# Side-chain substitutions in a minibinder against a YHS domain-containing protein

The target is a YHS domain-containing protein from a Verrucomicrobiales bacterium.

Target sequence: MAQEQKLCPLMIEDEVDPEEFVEYKGKKIYMCCGSCVKKFKKDPDYYVKLTSNLLPQIEKSLLNKKVKLIEQKFCMVYEDRVVSPKSYVHEHNGKKYYFWSSTAIRRFKAKPDFYIERAKKNSNVKKLALKK

Starting binder sequence: LLDMLKGYELNEDEQEYVNTHMELMVPMEAAKARKKAAGKSKGMSAAEMEIASDLMFVTRKLMEVLAEKNQ

A model of the two together, with the target as the first chain:
């Protein structure tokens, strides 16, 4: 019922594909495509903790308490794509920004103020909000 | 796809999606040419999969832009 995962935790605007999943602590976590499966495997504890509101099969007891979430939730350039501390990173004016790909870094570097301002308006951030 | 957007006025966000799409097509076409010269392609490398993933995002955005312009 309310325990069915509907959206990919890495591309949060995309519905899951039942054939694309990763085993995580005895549960199946579904993704929309193989590319997301591959990225998820690079930082599984982080992605599960960050996107737990999208993963009804994952109870709080399964979350890694030592994981600390960074401020930035989504790629600066591809705004539905979730990032982790192990994602592509680029420092701009003394601040670290995170990206889905190296191309995203290049686009950001060409127009940094544009992407910084656009990210402030990203409505997808609400979809990952946890309880207080 | 980009040909279909010619003739429409694009705002700054829409133009940036176009610019990103154009940038991604360069390495994608280069990868196709290398595989053709080698005689046969064998699936995608990690770098090619990343480019394809990025293209998926911008192509979807541009299809949404085109749909809005055609209303």

All structures and binding changes described here come from computational assessment of predicted interfaces, not from measurement.

## 1. N19→W

With N19→W, in helix 2 of the binder, predicted binding goes down sharply. The asparagine only grazes target R107, yet the tryptophan variant cannot be placed on the target with confidence. The large ring may not fit here, although no contacts are available to confirm this. The starting design remains the current lead.

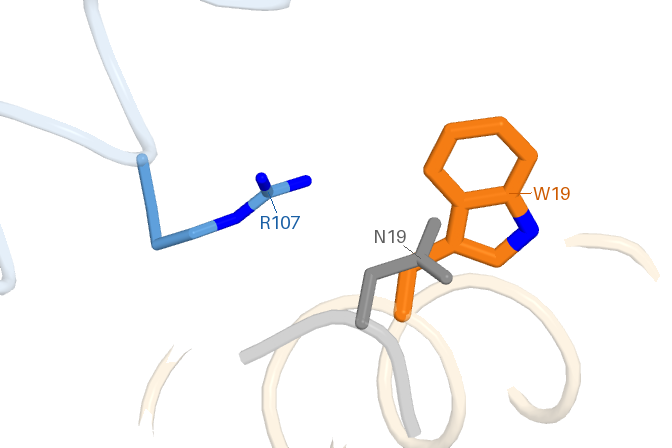
N19→W beside target R107, with the old side chain in gray, the new one in orange and the target in blue. These views use one predicted model apiece and draw its polar contacts as dashes; a bond that most other predictions lack is treated as absent in the text.

## 2. D54→A

The D54→A variant's predicted affinity for the target is roughly maintained. In helix 3, the aspartate hydrogen-bonds to target Y78 and S101, whereas alanine keeps only the packing against Y78. These bonds seem dispensable, or are offset by gains elsewhere, such as a hydrogen bond from binder Y17 to target E79. The substitution is not kept.

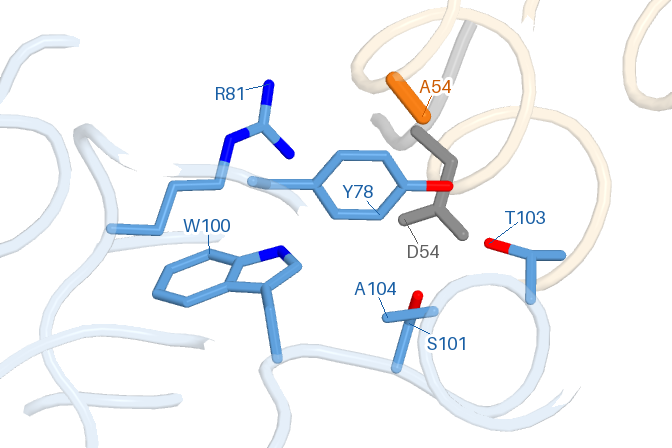
D54→A among target Y78, R81, S101 and T103.

## 3. V58→W

V58→W in helix 3, compared with the current lead, produces looser predicted binding. Valine scarcely reaches target Y78, while tryptophan hydrogen-bonds to it and lies against V77, Y78 and Y115. However, the salt bridges from binder E16 to target R107 and from binder E23 to target R106 disappear. The added bulk may displace helix 2, and valine stays.

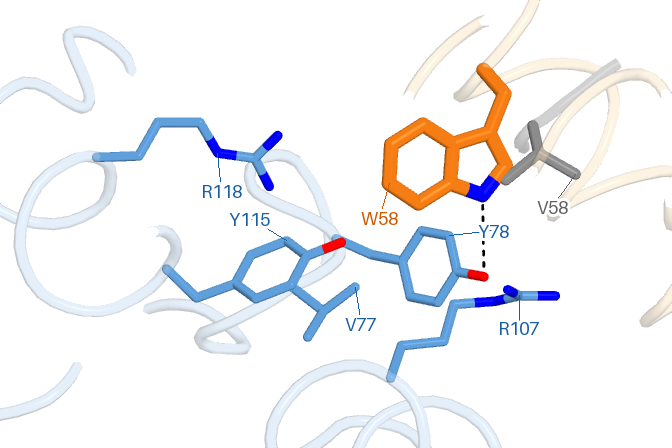
V58→W with target V77, Y78 and Y115.

## 4. F57→V

For F57→V, modelled binding drops steeply. The phenylalanine, on helix 3, rests against target Y78, D80 and R81, and with valine no reliable complex emerges. A short, branched side chain probably cannot cover the surface that the ring spans. The current lead keeps F57.

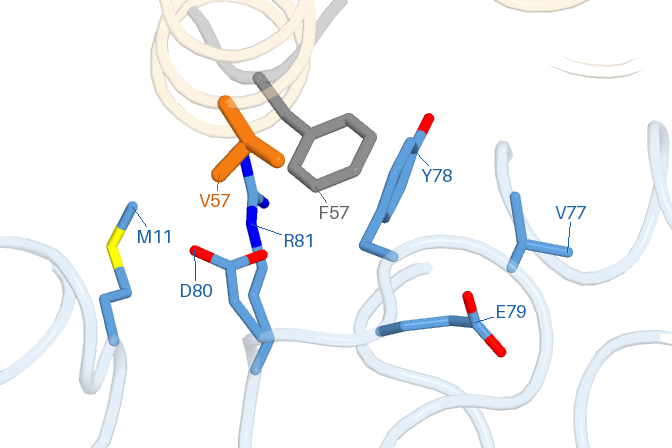
F57→V facing target Y78, D80 and R81.

## 5. T20→I

The T20→I variant's computed affinity decreases. Threonine in helix 2 both touches target R107 and hydrogen-bonds to it. Isoleucine preserves the packing and extends it to target Y78, but has no hydroxyl for the bond. This suggests that a polar link to the arginine is worth more than extra nonpolar contact, and T20 is retained.

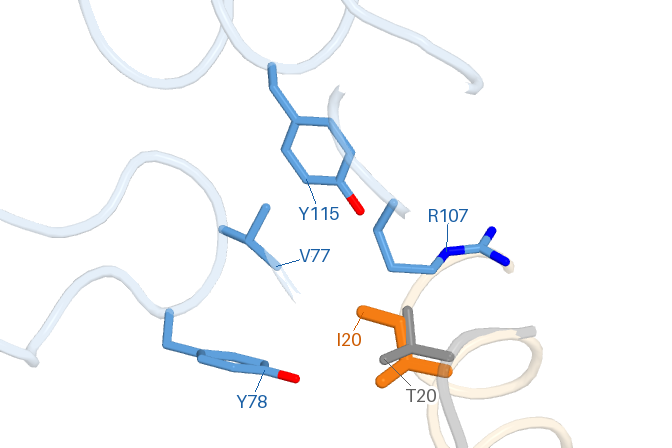
T20→I near target Y78 and R107.

## 6. D13→E

D13→E in helix 2 gives predicted binding about equivalent to that of the current lead. Aspartate contacts target F114, and the longer glutamate also reaches target R118 to form a salt bridge. It comes close to the negatively charged target E79 as well, so repulsion may cancel the gain. The current lead is unchanged.

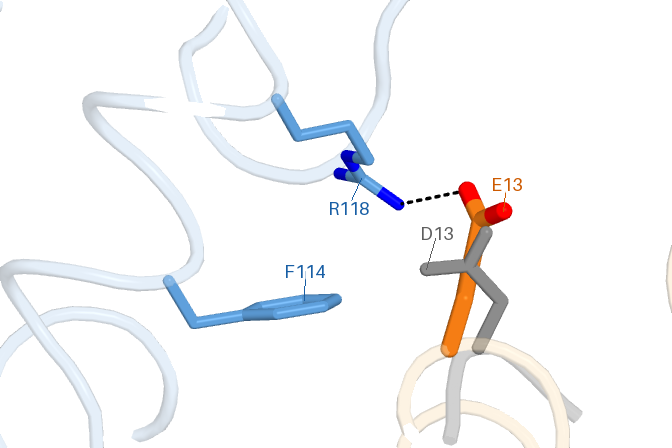
D13→E alongside target F114 and R118.

## 7. E23→R

With E23→R, binding is predicted to fall a long way. The helix 2 glutamate forms salt bridges with target R106 and R107, while the arginine variant finds no dependable docked arrangement. Reversing the charge probably turns attraction to this basic pair into repulsion. The variant is set aside.

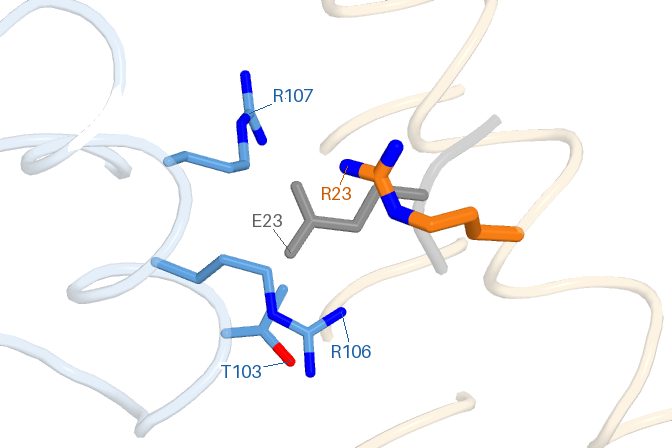
E23→R opposite target T103, R106 and R107.

## 8. T20→D

The T20→D variant's modelled affinity holds about level. Aspartate replaces threonine's hydrogen bond to target R107 with a salt bridge and also hydrogen-bonds to target Y78, although binder E23 loses its bridge to target R106. Together with the isoleucine result, this suggests that position 20 needs to offer R107 a polar partner. Threonine stays in the current lead.

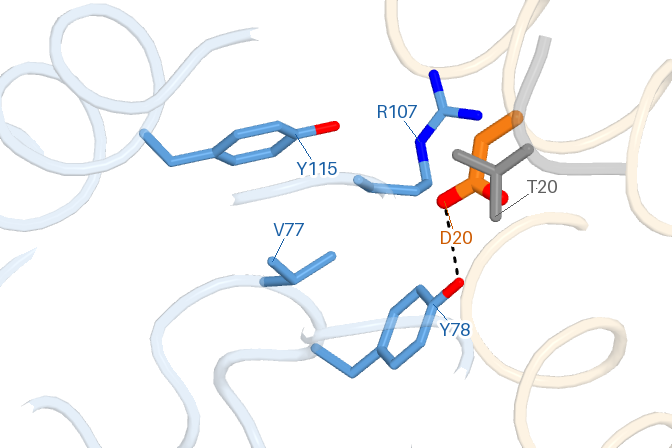
T20→D with target Y78 and R107.

## 9. E23→D

E23→D, set against the current lead, yields much the same computed binding. The shorter acid retains the salt bridges to target R106 and R107 and adds packing against R107. Given the result with arginine, charge appears to matter more here than side-chain length. The substitution is not carried forward.

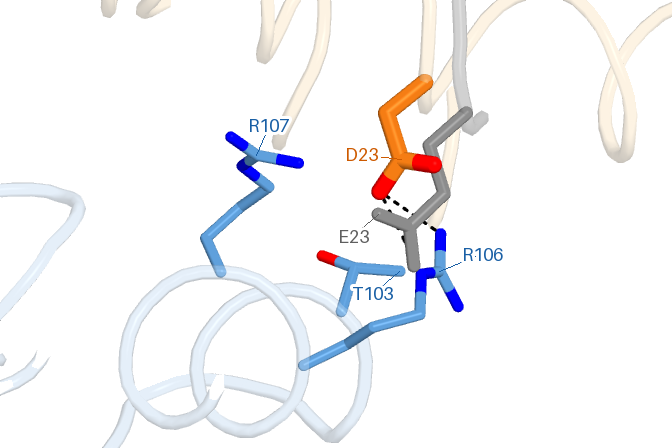
E23→D beside target R106 and R107.

## 10. Y17→D

For Y17→D, in helix 2, predicted binding goes down markedly. Tyrosine makes only marginal contact with target R118, yet the aspartate variant has no convincing placement. That slight contact does not explain so large a loss, though removing the ring or putting an acid near target E79 could contribute. Y17 is kept.

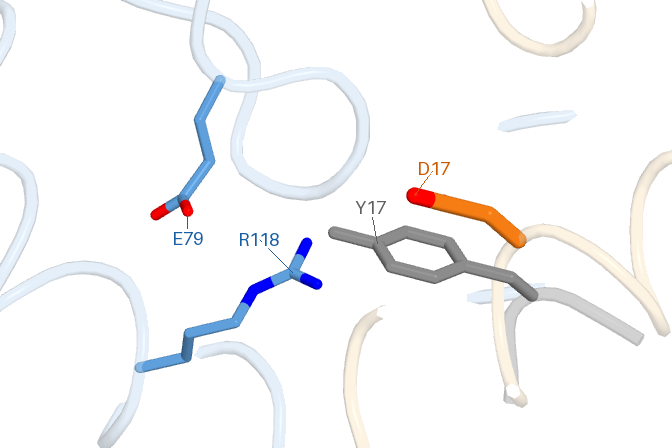
Y17→D near target E79 and R118.

## 11. Y17→F

The Y17→F variant's expected affinity declines. Phenylalanine sits more fully against target R118 than tyrosine does, so lost local packing is not the explanation. The missing hydroxyl may matter, since binder Y17 hydrogen-bonds to target E79 or R118 in some earlier variants. The current lead again keeps tyrosine.

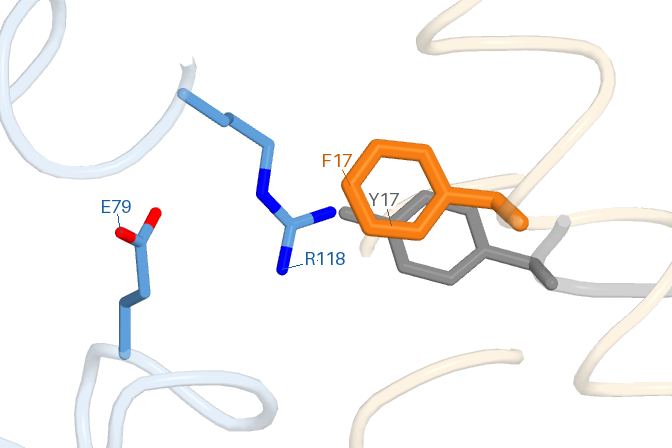
Y17→F with target E79 and R118.

## 12. D13→Y

D13→Y in the binder, compared with the current lead, produces tighter predicted binding. Tyrosine keeps the contact with target F114, lies against R118 and hydrogen-bonds to K121. Binder Y17 gains a hydrogen bond to target E79, while binder E12 loses its salt bridge to target K111. The neutral ring plausibly extends the interface without the repulsion that glutamate meets here. This variant becomes the current lead.

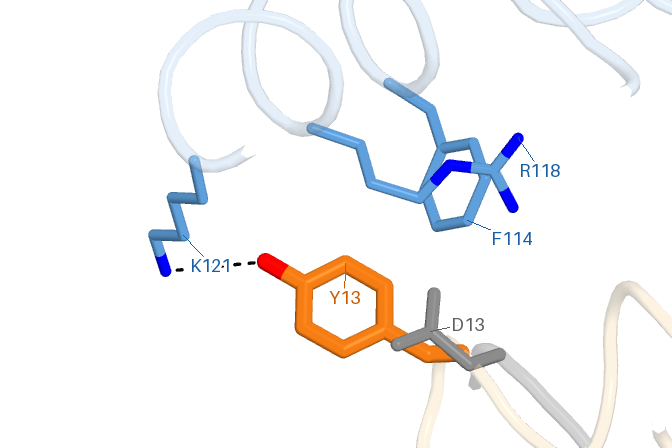
D13→Y among target F114, R118 and K121.

## 13. Y17→E

With Y17→E, computed binding falls sharply. Glutamate trades tyrosine's hydrogen bond to target E79 for a salt bridge with target R118, and binder Y13 loses its bond to target K121. Both acids fare much worse at this position, which suggests that pairing with the arginine cannot replace a ring bearing a hydroxyl. The substitution is discarded.

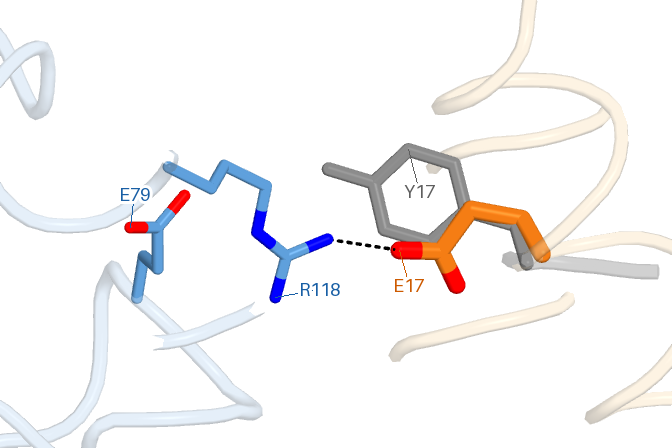
Y17→E beside target E79 and R118.

## 14. S53→W

The S53→W variant's predicted affinity is essentially maintained. On helix 3, tryptophan gives up serine's side-chain hydrogen bond to target R81, keeps the backbone one and settles against target M11 and C33. Losses elsewhere, including the salt bridge from binder E23 to target R106, may balance the new packing. Serine is retained.

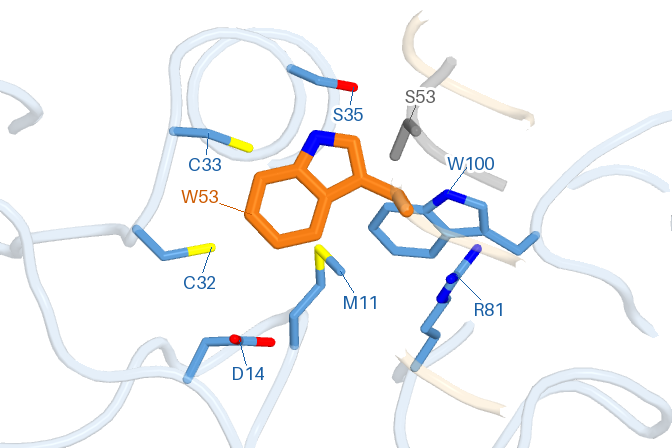
S53→W with target M11, C33 and R81.

## 15. P27→L

P27→L in helix 2 gives tighter modelled binding than the current lead. Proline has no persistent contact with the target, whereas leucine leans on target R106. Binder F57 and V58 also gain packing against target E79 and Y78, respectively. Both the added contact and a more regular helix without proline may help, and this variant cannot separate them. L27 joins Y13 in the current lead.

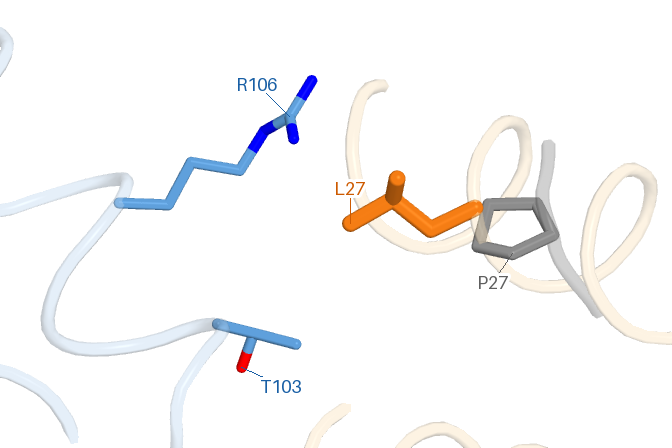
P27→L near target T103 and R106.

## 16. F57→L

For F57→L, predicted binding goes down by a wide margin. In the current lead the ring spans target Y78, E79 and D80, while leucine contacts Y78 and R81. Binder Y17 also loses its hydrogen bond to target E79. As with valine, hydrophobicity alone seems insufficient where a broad, flat ring fits, and F57 stays.

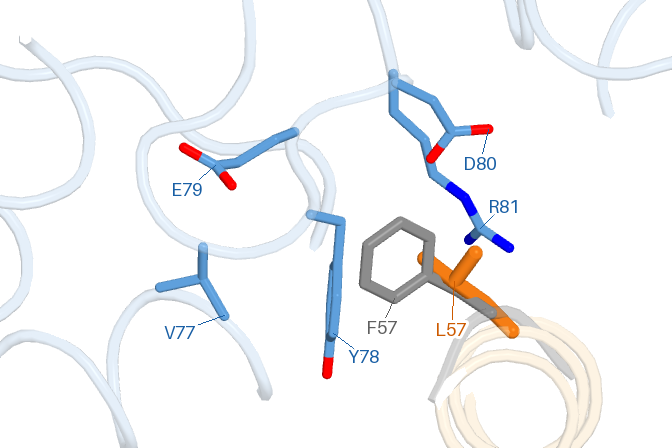
F57→L facing target Y78, E79, D80 and R81.

## 17. E16→W

The E16→W variant's computed affinity decreases greatly. This helix 2 glutamate forms salt bridges with target R107 and K111, contacts F114 and hydrogen-bonds to Y115. Tryptophan keeps the contacts with both aromatic residues and reaches target V77, but forfeits the bridges. The missing charge is the likely cause, perhaps compounded by binder E23 losing its bridge to target R106. The variant is not adopted.

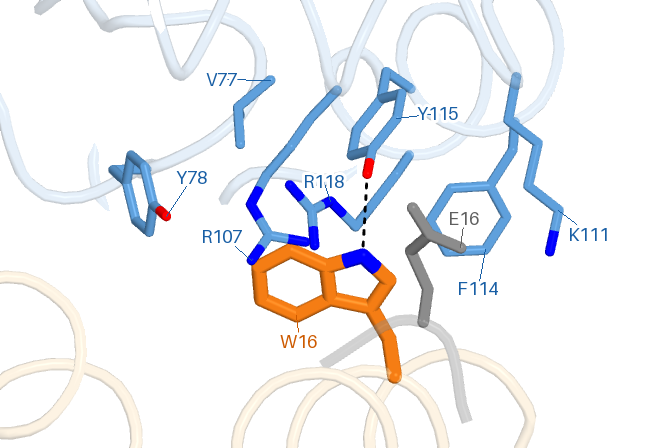
E16→W among target V77, R107, K111, F114 and Y115.

## 18. E16→L

E16→L, compared with the current lead, produces far looser predicted binding. Leucine can reproduce neither glutamate's salt bridges to target R107 and K111 nor its hydrogen bond to Y115, and the variant's position on the target is uncertain. Like tryptophan, it points to a need for negative charge here. E16 is retained.

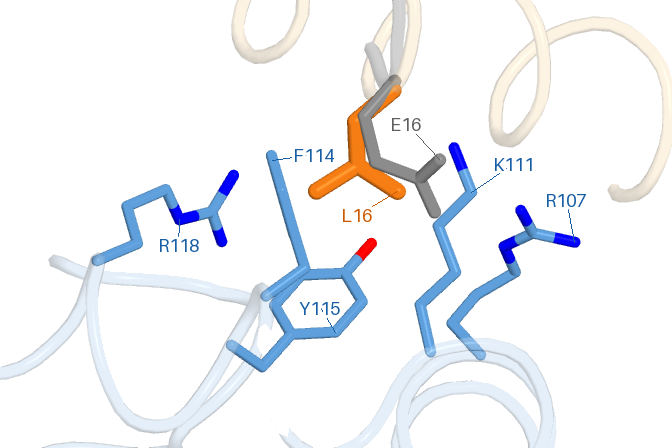
E16→L, laid onto the earlier design's pose, with target R107, K111, F114 and Y115.

## The resulting design and the target's preferences

The best design overall carries D13→Y and P27→L. Its predicted binding is far stronger than that of the starting design, and its interface is modelled with confidence.

Final binder sequence: LLDMLKGYELNEYEQEYVNTHMELMVLMEAAKARKKAAGKSKGMSAAEMEIASDLMFVTRKLMEVLAEKNQ

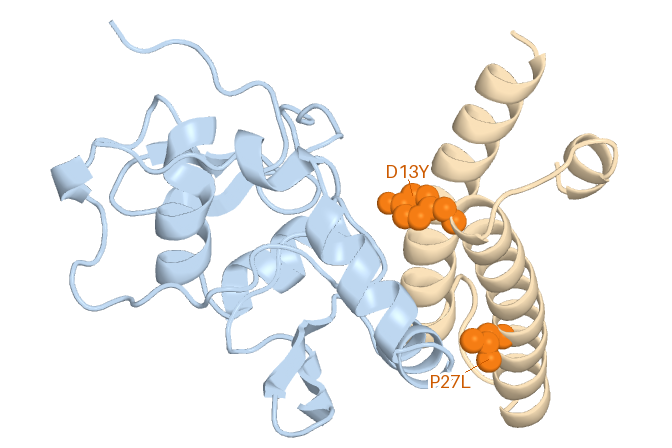
The whole final complex, with the target in pale blue, the binder in pale orange and side chains that differ from the start as orange spheres.

On binder helix 2, the predictions favor acids facing the target's basic residues: glutamate at 16 for R107 and K111, and either acid at 23 for R106 and R107. Position 20 suits a small polar partner for target R107. Around these, the preferred residues are tyrosine at 13 against target F114 and R118, tyrosine at 17 bonded to target E79, and leucine at 27 against target R106.

On helix 3, the predictions favor phenylalanine at 57, lying across the target loop from Y78 to D80. Binder R60 and K61 pair with target D14 and E13, respectively, although their importance is untested. Positions 53 and 54 appear more permissive, accepting tryptophan and alanine without a clear change.

The predictions disfavor removing the charge at binder position 16, reversing it at 23, and replacing the rings at 17 and 57 with acidic and aliphatic side chains, respectively. They also argue against phenylalanine at 17, isoleucine at 20 and tryptophan at 19 or 58. A new salt bridge or extra packing does not by itself improve predicted binding, and has to be weighed against the contacts it displaces.